# An antibody Fv against a transcriptional regulator

The starting design is an antibody Fv that sits across a helical face of a transcriptional regulator and an adjoining acidic loop.

Target: MSENRVTAAFEAAREKFDSFATVCGILDISNAYAYHVMKEGEMSLPCALKMEIILEGDITWRELCPRQAAKIDVVKERMTIAL

Starting design: VH: EVQLQQSGPELVKPGASVKISCKASGYGFTKSLMNWMKQSPEKSLEWIGEINFKNGEVTDNQKFKAKATLTVDKSSSTAYMQLKSLTSEDSAVYYCARLVSNYWGQGTSVTVSS VL: DIVLTQSPASLAVSLGQRATISCRASESEFLAGMSIRQWYQQKPGQPPKVLIYADKYLASGVPARFSGSGSGTDFSLNIHPVEEDDIAMYFCQQPTLLGVTFGGGTKLEIK

The two are predicted to dock like this:
């Protein structure tokens, strides 16, 4: 059974930092927000960047906010074509 | 658990090259970045760069771009750093590490003497 | 690039007194003030080890006489009371998306 990448990221971070509460403190997020984004499989871009840094790239920001990443890629492609 | 084992000390002449290895156990598919640091006796720690074990991508400190080449052999879980055109300024202890996770190799002493 | 300016470079403190080591990140990076900044202790012949994660969280096994704080681009390490076992080099560190930066180091001695 596979888990989503946000849940995997919180599990990996919890192993590094002793507790879920500490991980939320480091990310500057509430426990409620953390459970919400684990359920949805998408966190905010600022939070995703922080998570990638603390996981040393083991899980990337693109994996943590795939819908935002897809939107960014569409905008980037349109700008490249227009040039 | 991650363990990092570095190759042994090197005594070399100016102008030579050296290749330092860092064998990582516990990396598997879940760990990506490996960092390299230089520490000379009278200087602080300097970050040389990082390499992604999964895809070989390197982010380096421009200061060391001409000096150090980072590579990885994924099949043996080993990262390498080659230092070229060695001078006495390159005499230092070199570390591989996961900095946030706090896994450090034991260090590799490189001594450049004529 | 982020530059970490660590001070003082050398510090001599009497046993039982307070040692304070400061670190300041340059103002040029939007990641300045990110709460993943770390403090390392390095004893002779050993690799560095983390004392403090994210400005203020003590690593496992680190005595409570160590503490850290951070605000904006500034963060600091406190040792109170200083003990003989604390003779070491201390480094601040900040990982970023663009790389990793260390402070210049502080040598702590007992006078």
């Amino acid at each position: 059974m596979s888990e989503n990448r946000v849940t995997a990221a919180f599990e990996a971070a919890r192993e590094k930092f002793d507790s879920f509460a500490t991980v939320c403190g480091i990310l500057d997020i509430s426990n409620a927000y953390a459970y919400h984004v684990m359920k949805e499989g998408e966190m905010s871009l600022p939070c995703a960047l922080k998570m990638e840094i603390i996981l040393e790239g083991d899980i990337t920001w693109r994996e943590l906010c795939p819908r935002q990443a897809a939107k960014i890629d569409v905008v980037k492609e349109r700008m490249t074509i227009a040039l | 658990e991650v363990q990092l084992q570095q190759s042994g000390p090197e005594l070399v002449k100016p102008g030579a090259s050296v290749k330092i290895s860092c064998k990582a156990s516990g990396y598997g598919f879940t760990k990506s970045l490996m960092n390299w640091m230089k520490q000379s006796p009278e200087k602080s720690l300097e970050w040389i760069g990082e390499i992604n074990f999964k895809n070989g991508e390197v982010t380096d400190n421009q200061k060391f771009k001409a000096k150090a080449t980072l590579t990885v052999d994924k099949s043996s879980s080993t990262a390498y750093m080659q230092l070229k055109s060695l001078t006495s300024e390159d005499s230092a202890v070199y570390y591989c590490a996961r900095l946030v996770s706090n896994y450090w190799g034991q260090g590799t002493s490189v001594t450049v003497s004529s | 690039d982020i530059v970490l300016t660590q001070s003082p470079a050398s510090l001599a403190v009497s046993l039982g007194q307070r040692a304070t080591i400061s670190c300041r990140a340059s103002e040029s990076e939007f990641l300045a003030g990110m709460s993943i900044r770390q403090w390392y202790q390095q004893k002779p012949g050993q690799p560095p080890k983390v004392l403090i994660y994210a400005d203020k969280y003590l690593a496992s096994g680190v005595p409570a006489r160590f503490s850290g704080s951070g605000s904006g681009t500034d963060f600091s390490l406190n040792i109170h009371p200083v003990e003989e076992d604390d003779i070491a080099m201390y480094f601040c560190q900040q990982p970023t998306l663009l790389g990793v930066t260390f402070g210049g180091g502080t040598k702590l001695e007992i006078k």

Residues are numbered sequentially along each chain, without an antibody numbering scheme. All structures and binding outcomes here come from computation, and none has been measured.

The heavy chain meets the target's E56, G57 and D58. Heavy-chain R98 forms salt bridges with both acids, S101 hydrogen-bonds to target K16 and E56, and the backbone of CDR-H1 and CDR-H3 adds further hydrogen bonds. The light chain covers a largely nonpolar patch formed by target F17, T22, I26, L49, I53 and I54. Each mutant is built on, and compared with, the best design so far, called the working design.

## The loop's edge and the nonpolar patch

Heavy-chain K31R leaves predicted binding about the same. The lysine in CDR-H1 only grazes target D58, whereas arginine rests against it. The closer contact brings no clear benefit, and the starting design stays.

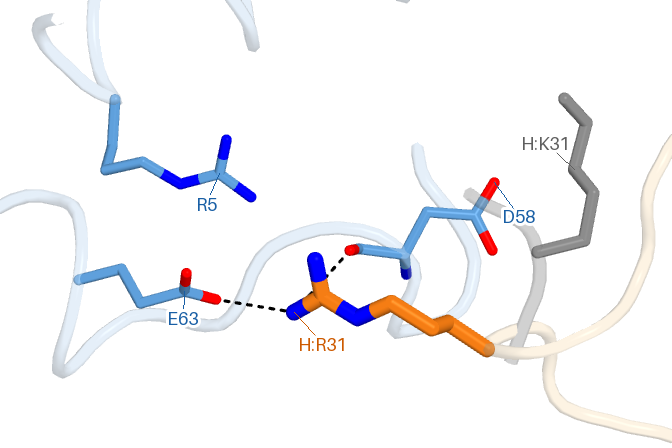
Heavy-chain K31R near target R5, D58 and E63, with the old side chain gray, the new one orange and target residues blue. Here and below, any dashes link polar atoms that lie close in one sampled model; the discussion ignores those that don't recur across predictions.

With light-chain Y53F, predicted affinity hardly moves. Either ring at this framework position lies against target F17, suggesting that the hydroxyl is dispensable. Light-chain L97 loses contact with target I53, and the mutation is not kept.

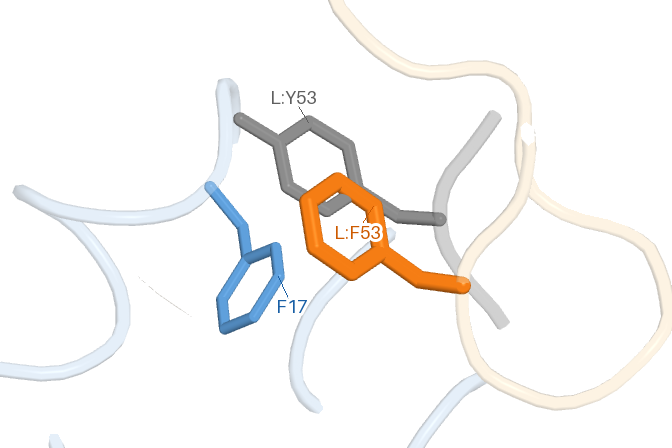
Light-chain Y53F beside target F17.

Heavy-chain K31R/V100I together with light-chain L97V gives stronger predicted binding. In CDR-H3, isoleucine keeps valine's contacts with target I54 and E56, including the backbone hydrogen bond. The smaller valine in CDR-L3 retains target L49 but leaves I53, while heavy-chain R31 only brushes target D58. These contacts do not explain the gain, and no single mutation can be credited. All three enter the working design.

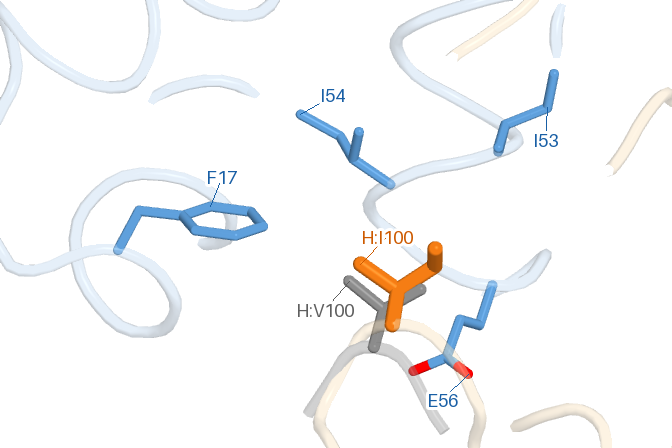
Heavy-chain V100I among target F17, I53, I54 and E56.

Light-chain Y57H is less likely to bind, by the model. Like tyrosine, histidine in CDR-L2 touches target G25 and I26, and heavy-chain I100 and light-chain V97 even gain contact with target I53. A smaller, more polar ring probably covers this nonpolar surface less well, so tyrosine stays.

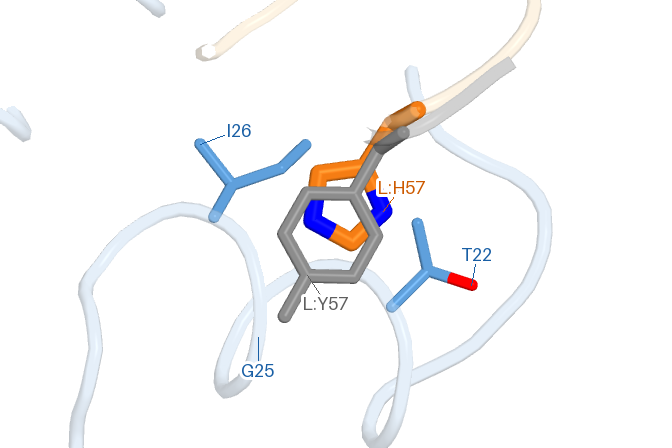
Light-chain Y57H beside target T22, G25 and I26.

Predicted affinity is higher with light-chain P95K. Lysine in CDR-L3 lies against target I53, as proline did, and gains no salt bridge. Heavy-chain I100 now reaches target I53, while the backbone of light-chain G33 loses a hydrogen bond to target K50. Removing proline's constraint may let the loops settle better around the helix. The mutation is carried forward.

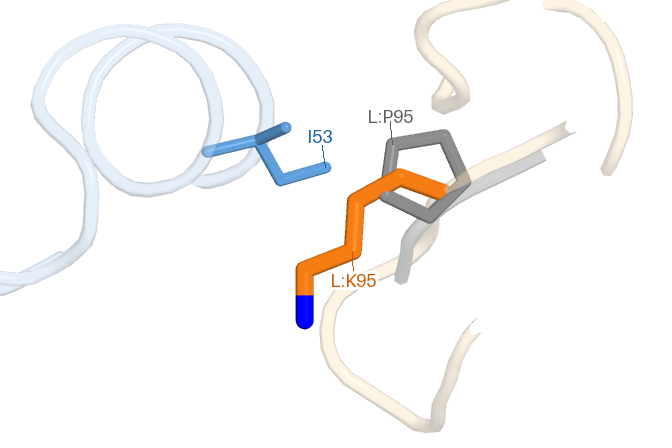
Light-chain P95K beside target I53.

## The outer loops, CDR-L1 and CDR-H2

Light-chain S35A makes little difference to predicted binding. Serine and alanine both just skim target K50, so the hydroxyl seems to do little here. Serine is retained.

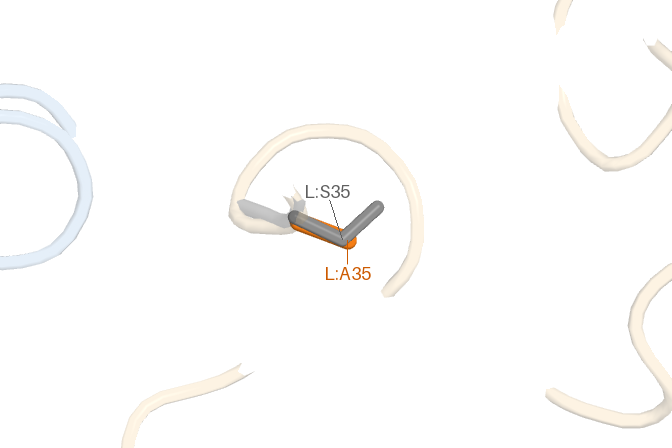
Light-chain S35A, with no target residue close enough to draw.

Heavy-chain F53P makes the Fv more likely to bind, by the model. Neither residue has a stable contact with the target, but the surroundings change. Heavy-chain K54 gains a salt bridge to target D58 and a hydrogen bond to its backbone. Heavy-chain R31 also settles against that aspartate, while heavy-chain S32 gives up its backbone hydrogen bond to it. Proline plausibly acts indirectly, by shaping CDR-H2, and it joins the working design.

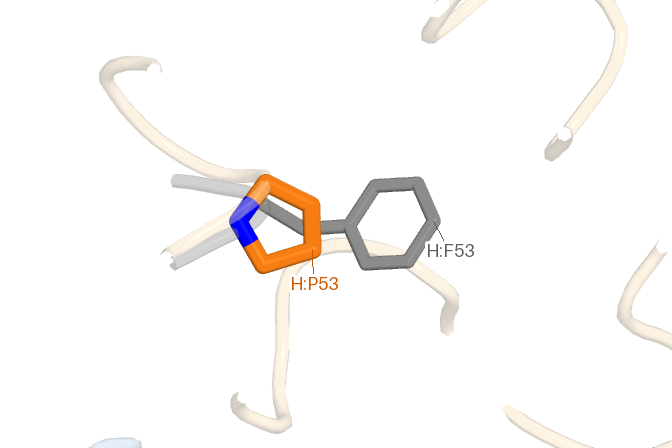
Heavy-chain F53P, with no target residue close enough to draw.

For light-chain G33S, predicted affinity is essentially unchanged. The position remains at the fringe of target K50, and the added side chain finds no new partner. Glycine stays.

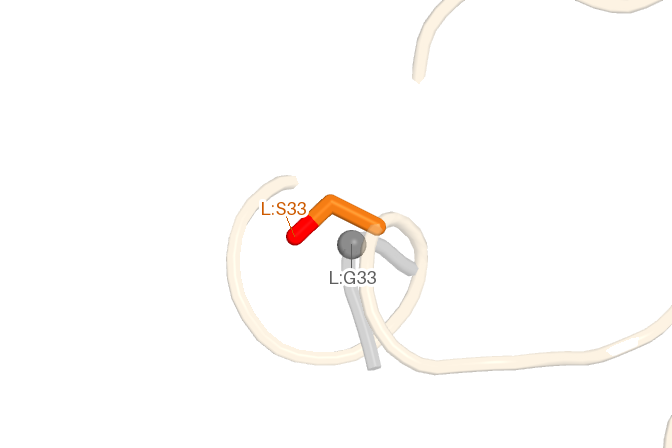
Light-chain G33S, with no target residue close enough to draw.

## The heavy chain at target E56 and D58

Predicted binding is weaker with heavy-chain R98N. Arginine forms a salt bridge with target E56, despite lying near the like-charged target K16, whereas the short, neutral asparagine scarcely reaches the glutamate. Heavy-chain S32 gains contact and a hydrogen bond with target E56, but heavy-chain I100 and S101 lose their backbone bonds to it, and heavy-chain L33 leaves target G57. The arginine appears to support a wider network, and it is retained.

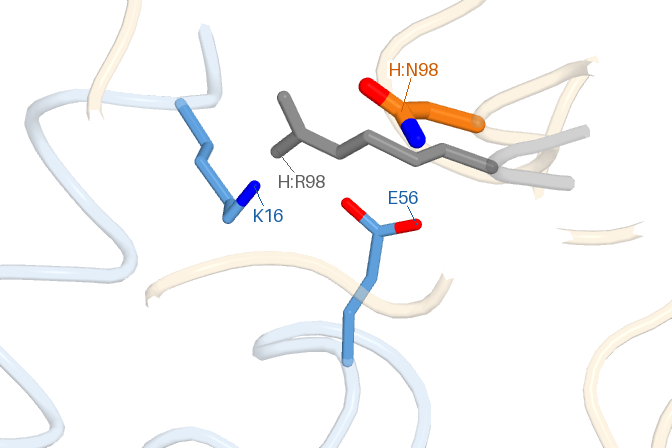
Heavy-chain R98N near target K16 and E56.

Heavy-chain K54R/S101L combined with light-chain Y57H lowers predicted affinity. The pose shifts, and leucine merely rests on target E56, without serine's hydrogen bonds to target K16 and E56. Heavy-chain R54 keeps its hold on target D58 but approaches the positive target R5. The histidine hydrogen-bonds to the backbone of target I26 while losing T22 and G25. Heavy-chain I100 also leaves target I54, and heavy-chain E50 comes near the like-charged target E52. With so much changing, the loss cannot be assigned to one mutation, and none is kept.

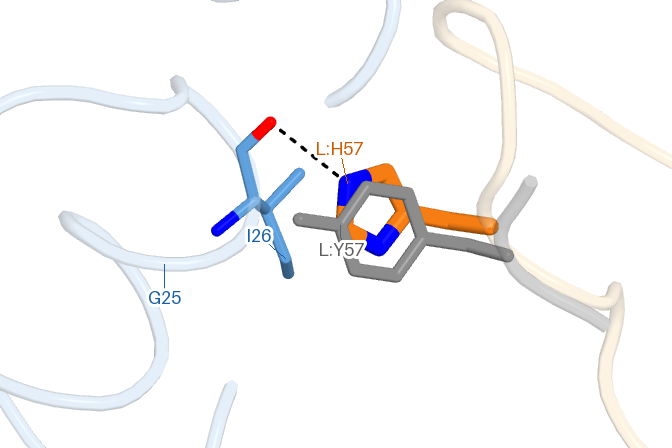
Light-chain Y57H near target G25 and I26, with the old binder laid onto the new pose.

On its own, heavy-chain K54R yields much the same predicted binding as the working design. Arginine reproduces lysine's salt bridge to target D58 and the hydrogen bond to its backbone. The two positive side chains seem interchangeable, and lysine stays.

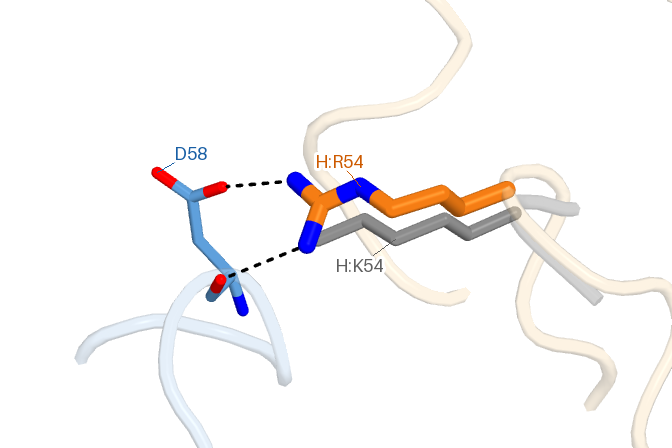
Heavy-chain K54R beside target D58.

The heavy-chain mutant G28T/K54R/S101L is less likely to bind, by the model. Position 28 makes no lasting target contact either way, and heavy-chain R54 again binds target D58 while nearing R5. Leucine lies against target K16 and E56 in place of serine's hydrogen bonds, and heavy-chain I100 loses its backbone bond to that glutamate. Since K54R alone is neutral, a nonpolar leucine between charged groups is the likeliest cause, though S101L is never tested alone. The working design is unchanged.

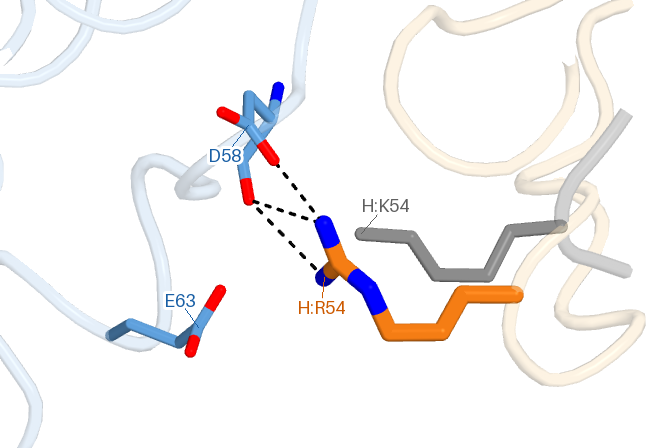
Heavy-chain K54R near target D58 and E63.

Heavy-chain R98Y makes predicted binding far weaker. Tyrosine makes only glancing contact with target E56, so the salt bridge disappears, along with the backbone hydrogen bond from heavy-chain S101. Heavy-chain S32 again picks up the glutamate without making up the loss. As with asparagine, losing the charge probably outweighs any relief of repulsion from target K16, and the bulky ring may fit poorly as well. Arginine remains.

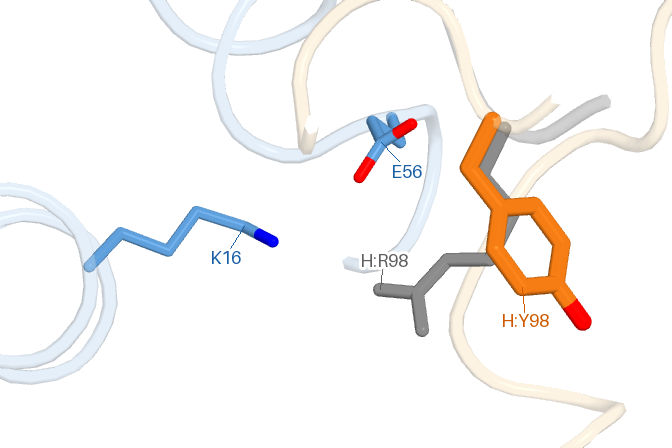
Heavy-chain R98Y near target K16 and E56.

## The flanks of the helix carrying target K50 and E52

Light-chain S35A, now on a working design that includes heavy-chain F53P, again leaves predicted affinity about level. Serine grazes target K50 and I53, and alanine only K50. Such marginal contacts seem to matter little, and the mutation is set aside.

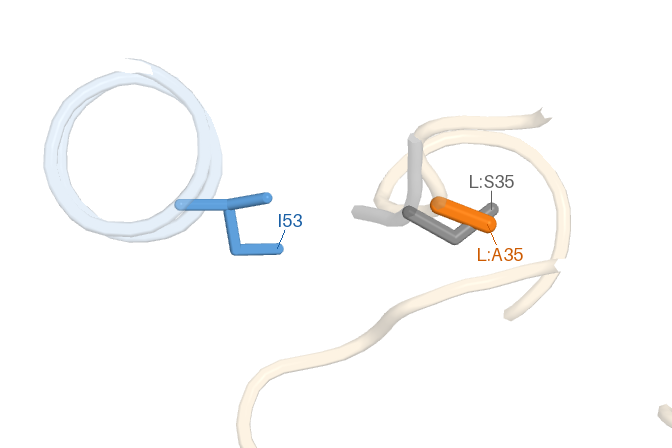
Light-chain S35A near target I53.

By the model, heavy-chain L33F is about as likely to bind as the working design. Phenylalanine keeps leucine's contacts with target E56 and G57, including the hydrogen bond between backbones, and extends to target E52. Meanwhile heavy-chain K54 loses its salt bridge to target D58, and light-chain V97 leaves target I53. Gains and losses may cancel, and leucine stays.

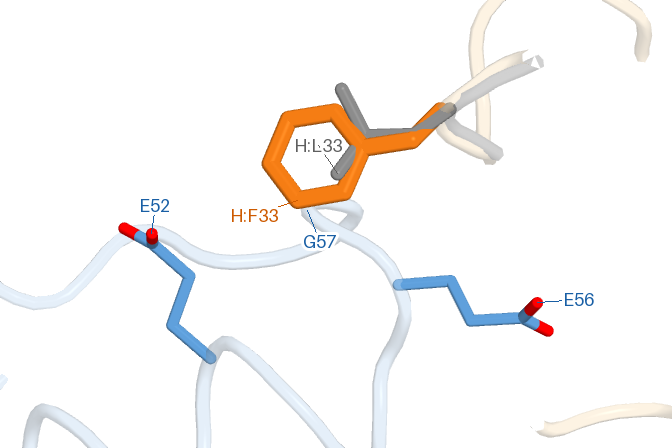
Heavy-chain L33F beside target E52, E56 and G57.

Light-chain G33S/M34L/T96S has no clear effect on predicted binding. Leucine replaces methionine against target P46, while positions 33 and 96 remain peripheral to target K50 and I53, respectively. Light-chain V97 loses contact with target I53. These modest changes preserve the character of the surface, and none is adopted.

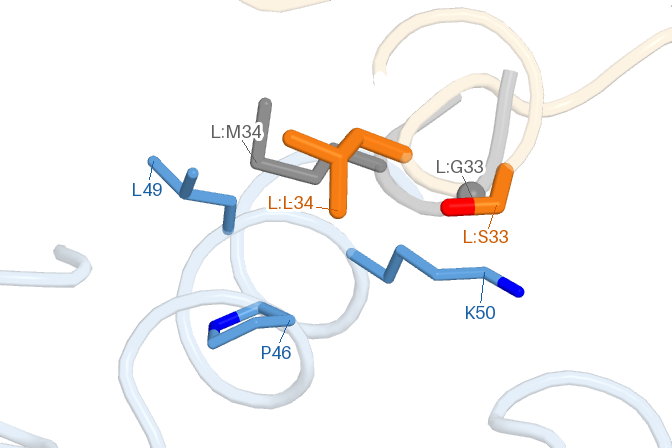
Light-chain M34L and G33S near target P46, L49 and K50.

Heavy-chain L33Y/K54N with light-chain Y57F also leaves predicted affinity roughly where it was. The new tyrosine keeps leucine's contacts and adds a hydrogen bond to target E52, but asparagine loses lysine's hold on target D58. Phenylalanine covers target T22, G25 and I26 just as the old tyrosine did, and light-chain I36 gains contact with target K50. The effects may offset one another, so none is shown to be neutral alone. The working design stands.

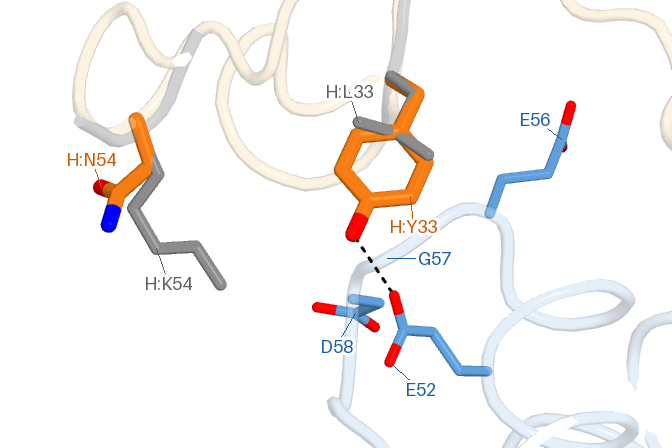
Heavy-chain L33Y and K54N near target E52, E56, G57 and D58.

## The whole interface

The best design carries heavy-chain K31R/F53P/V100I and light-chain P95K/L97V. Its predicted binding is far stronger than that of the starting design, and its interface is modelled with confidence.

Final design: VH: EVQLQQSGPELVKPGASVKISCKASGYGFTRSLMNWMKQSPEKSLEWIGEINPKNGEVTDNQKFKAKATLTVDKSSSTAYMQLKSLTSEDSAVYYCARLISNYWGQGTSVTVSS VL: DIVLTQSPASLAVSLGQRATISCRASESEFLAGMSIRQWYQQKPGQPPKVLIYADKYLASGVPARFSGSGSGTDFSLNIHPVEEDDIAMYFCQQKTVLGVTFGGGTKLEIK

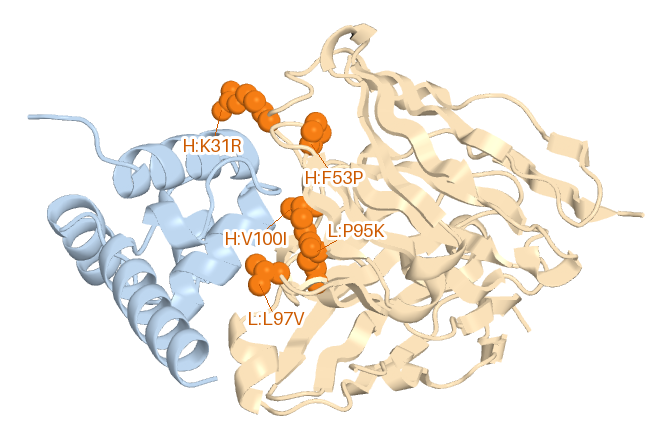
The final complex, with the target pale blue, the binder pale orange and side chains that differ from the start shown as orange spheres.

The predictions favor a binder that surrounds target E56 with a positive charge and hydrogen bonds. Heavy-chain R98 supplies the salt bridge, the small polar S101 links target E56 and K16, and the backbones of heavy-chain L33, I100 and S101 complete the site. Heavy-chain position 33 has room for leucine or an aromatic ring. Target D58 pairs with heavy-chain R31 and with lysine or arginine at heavy-chain 54, apparently helped by the neighboring proline, although this pairing seems more negotiable.

On the helices, the predictions favor nonpolar cover: six-membered aromatic rings at light-chain 53 and 57 over target F17, T22, G25 and I26, and aliphatic groups from heavy-chain I100 and light-chain I36 and V97 around target L49, I53 and I54. Lysine is preferred to proline at light-chain 95, while small changes along the edge of CDR-L1 offer little. The model argues against a neutral replacement for heavy-chain R98, histidine at light-chain 57 and, less certainly, leucine in place of heavy-chain S101.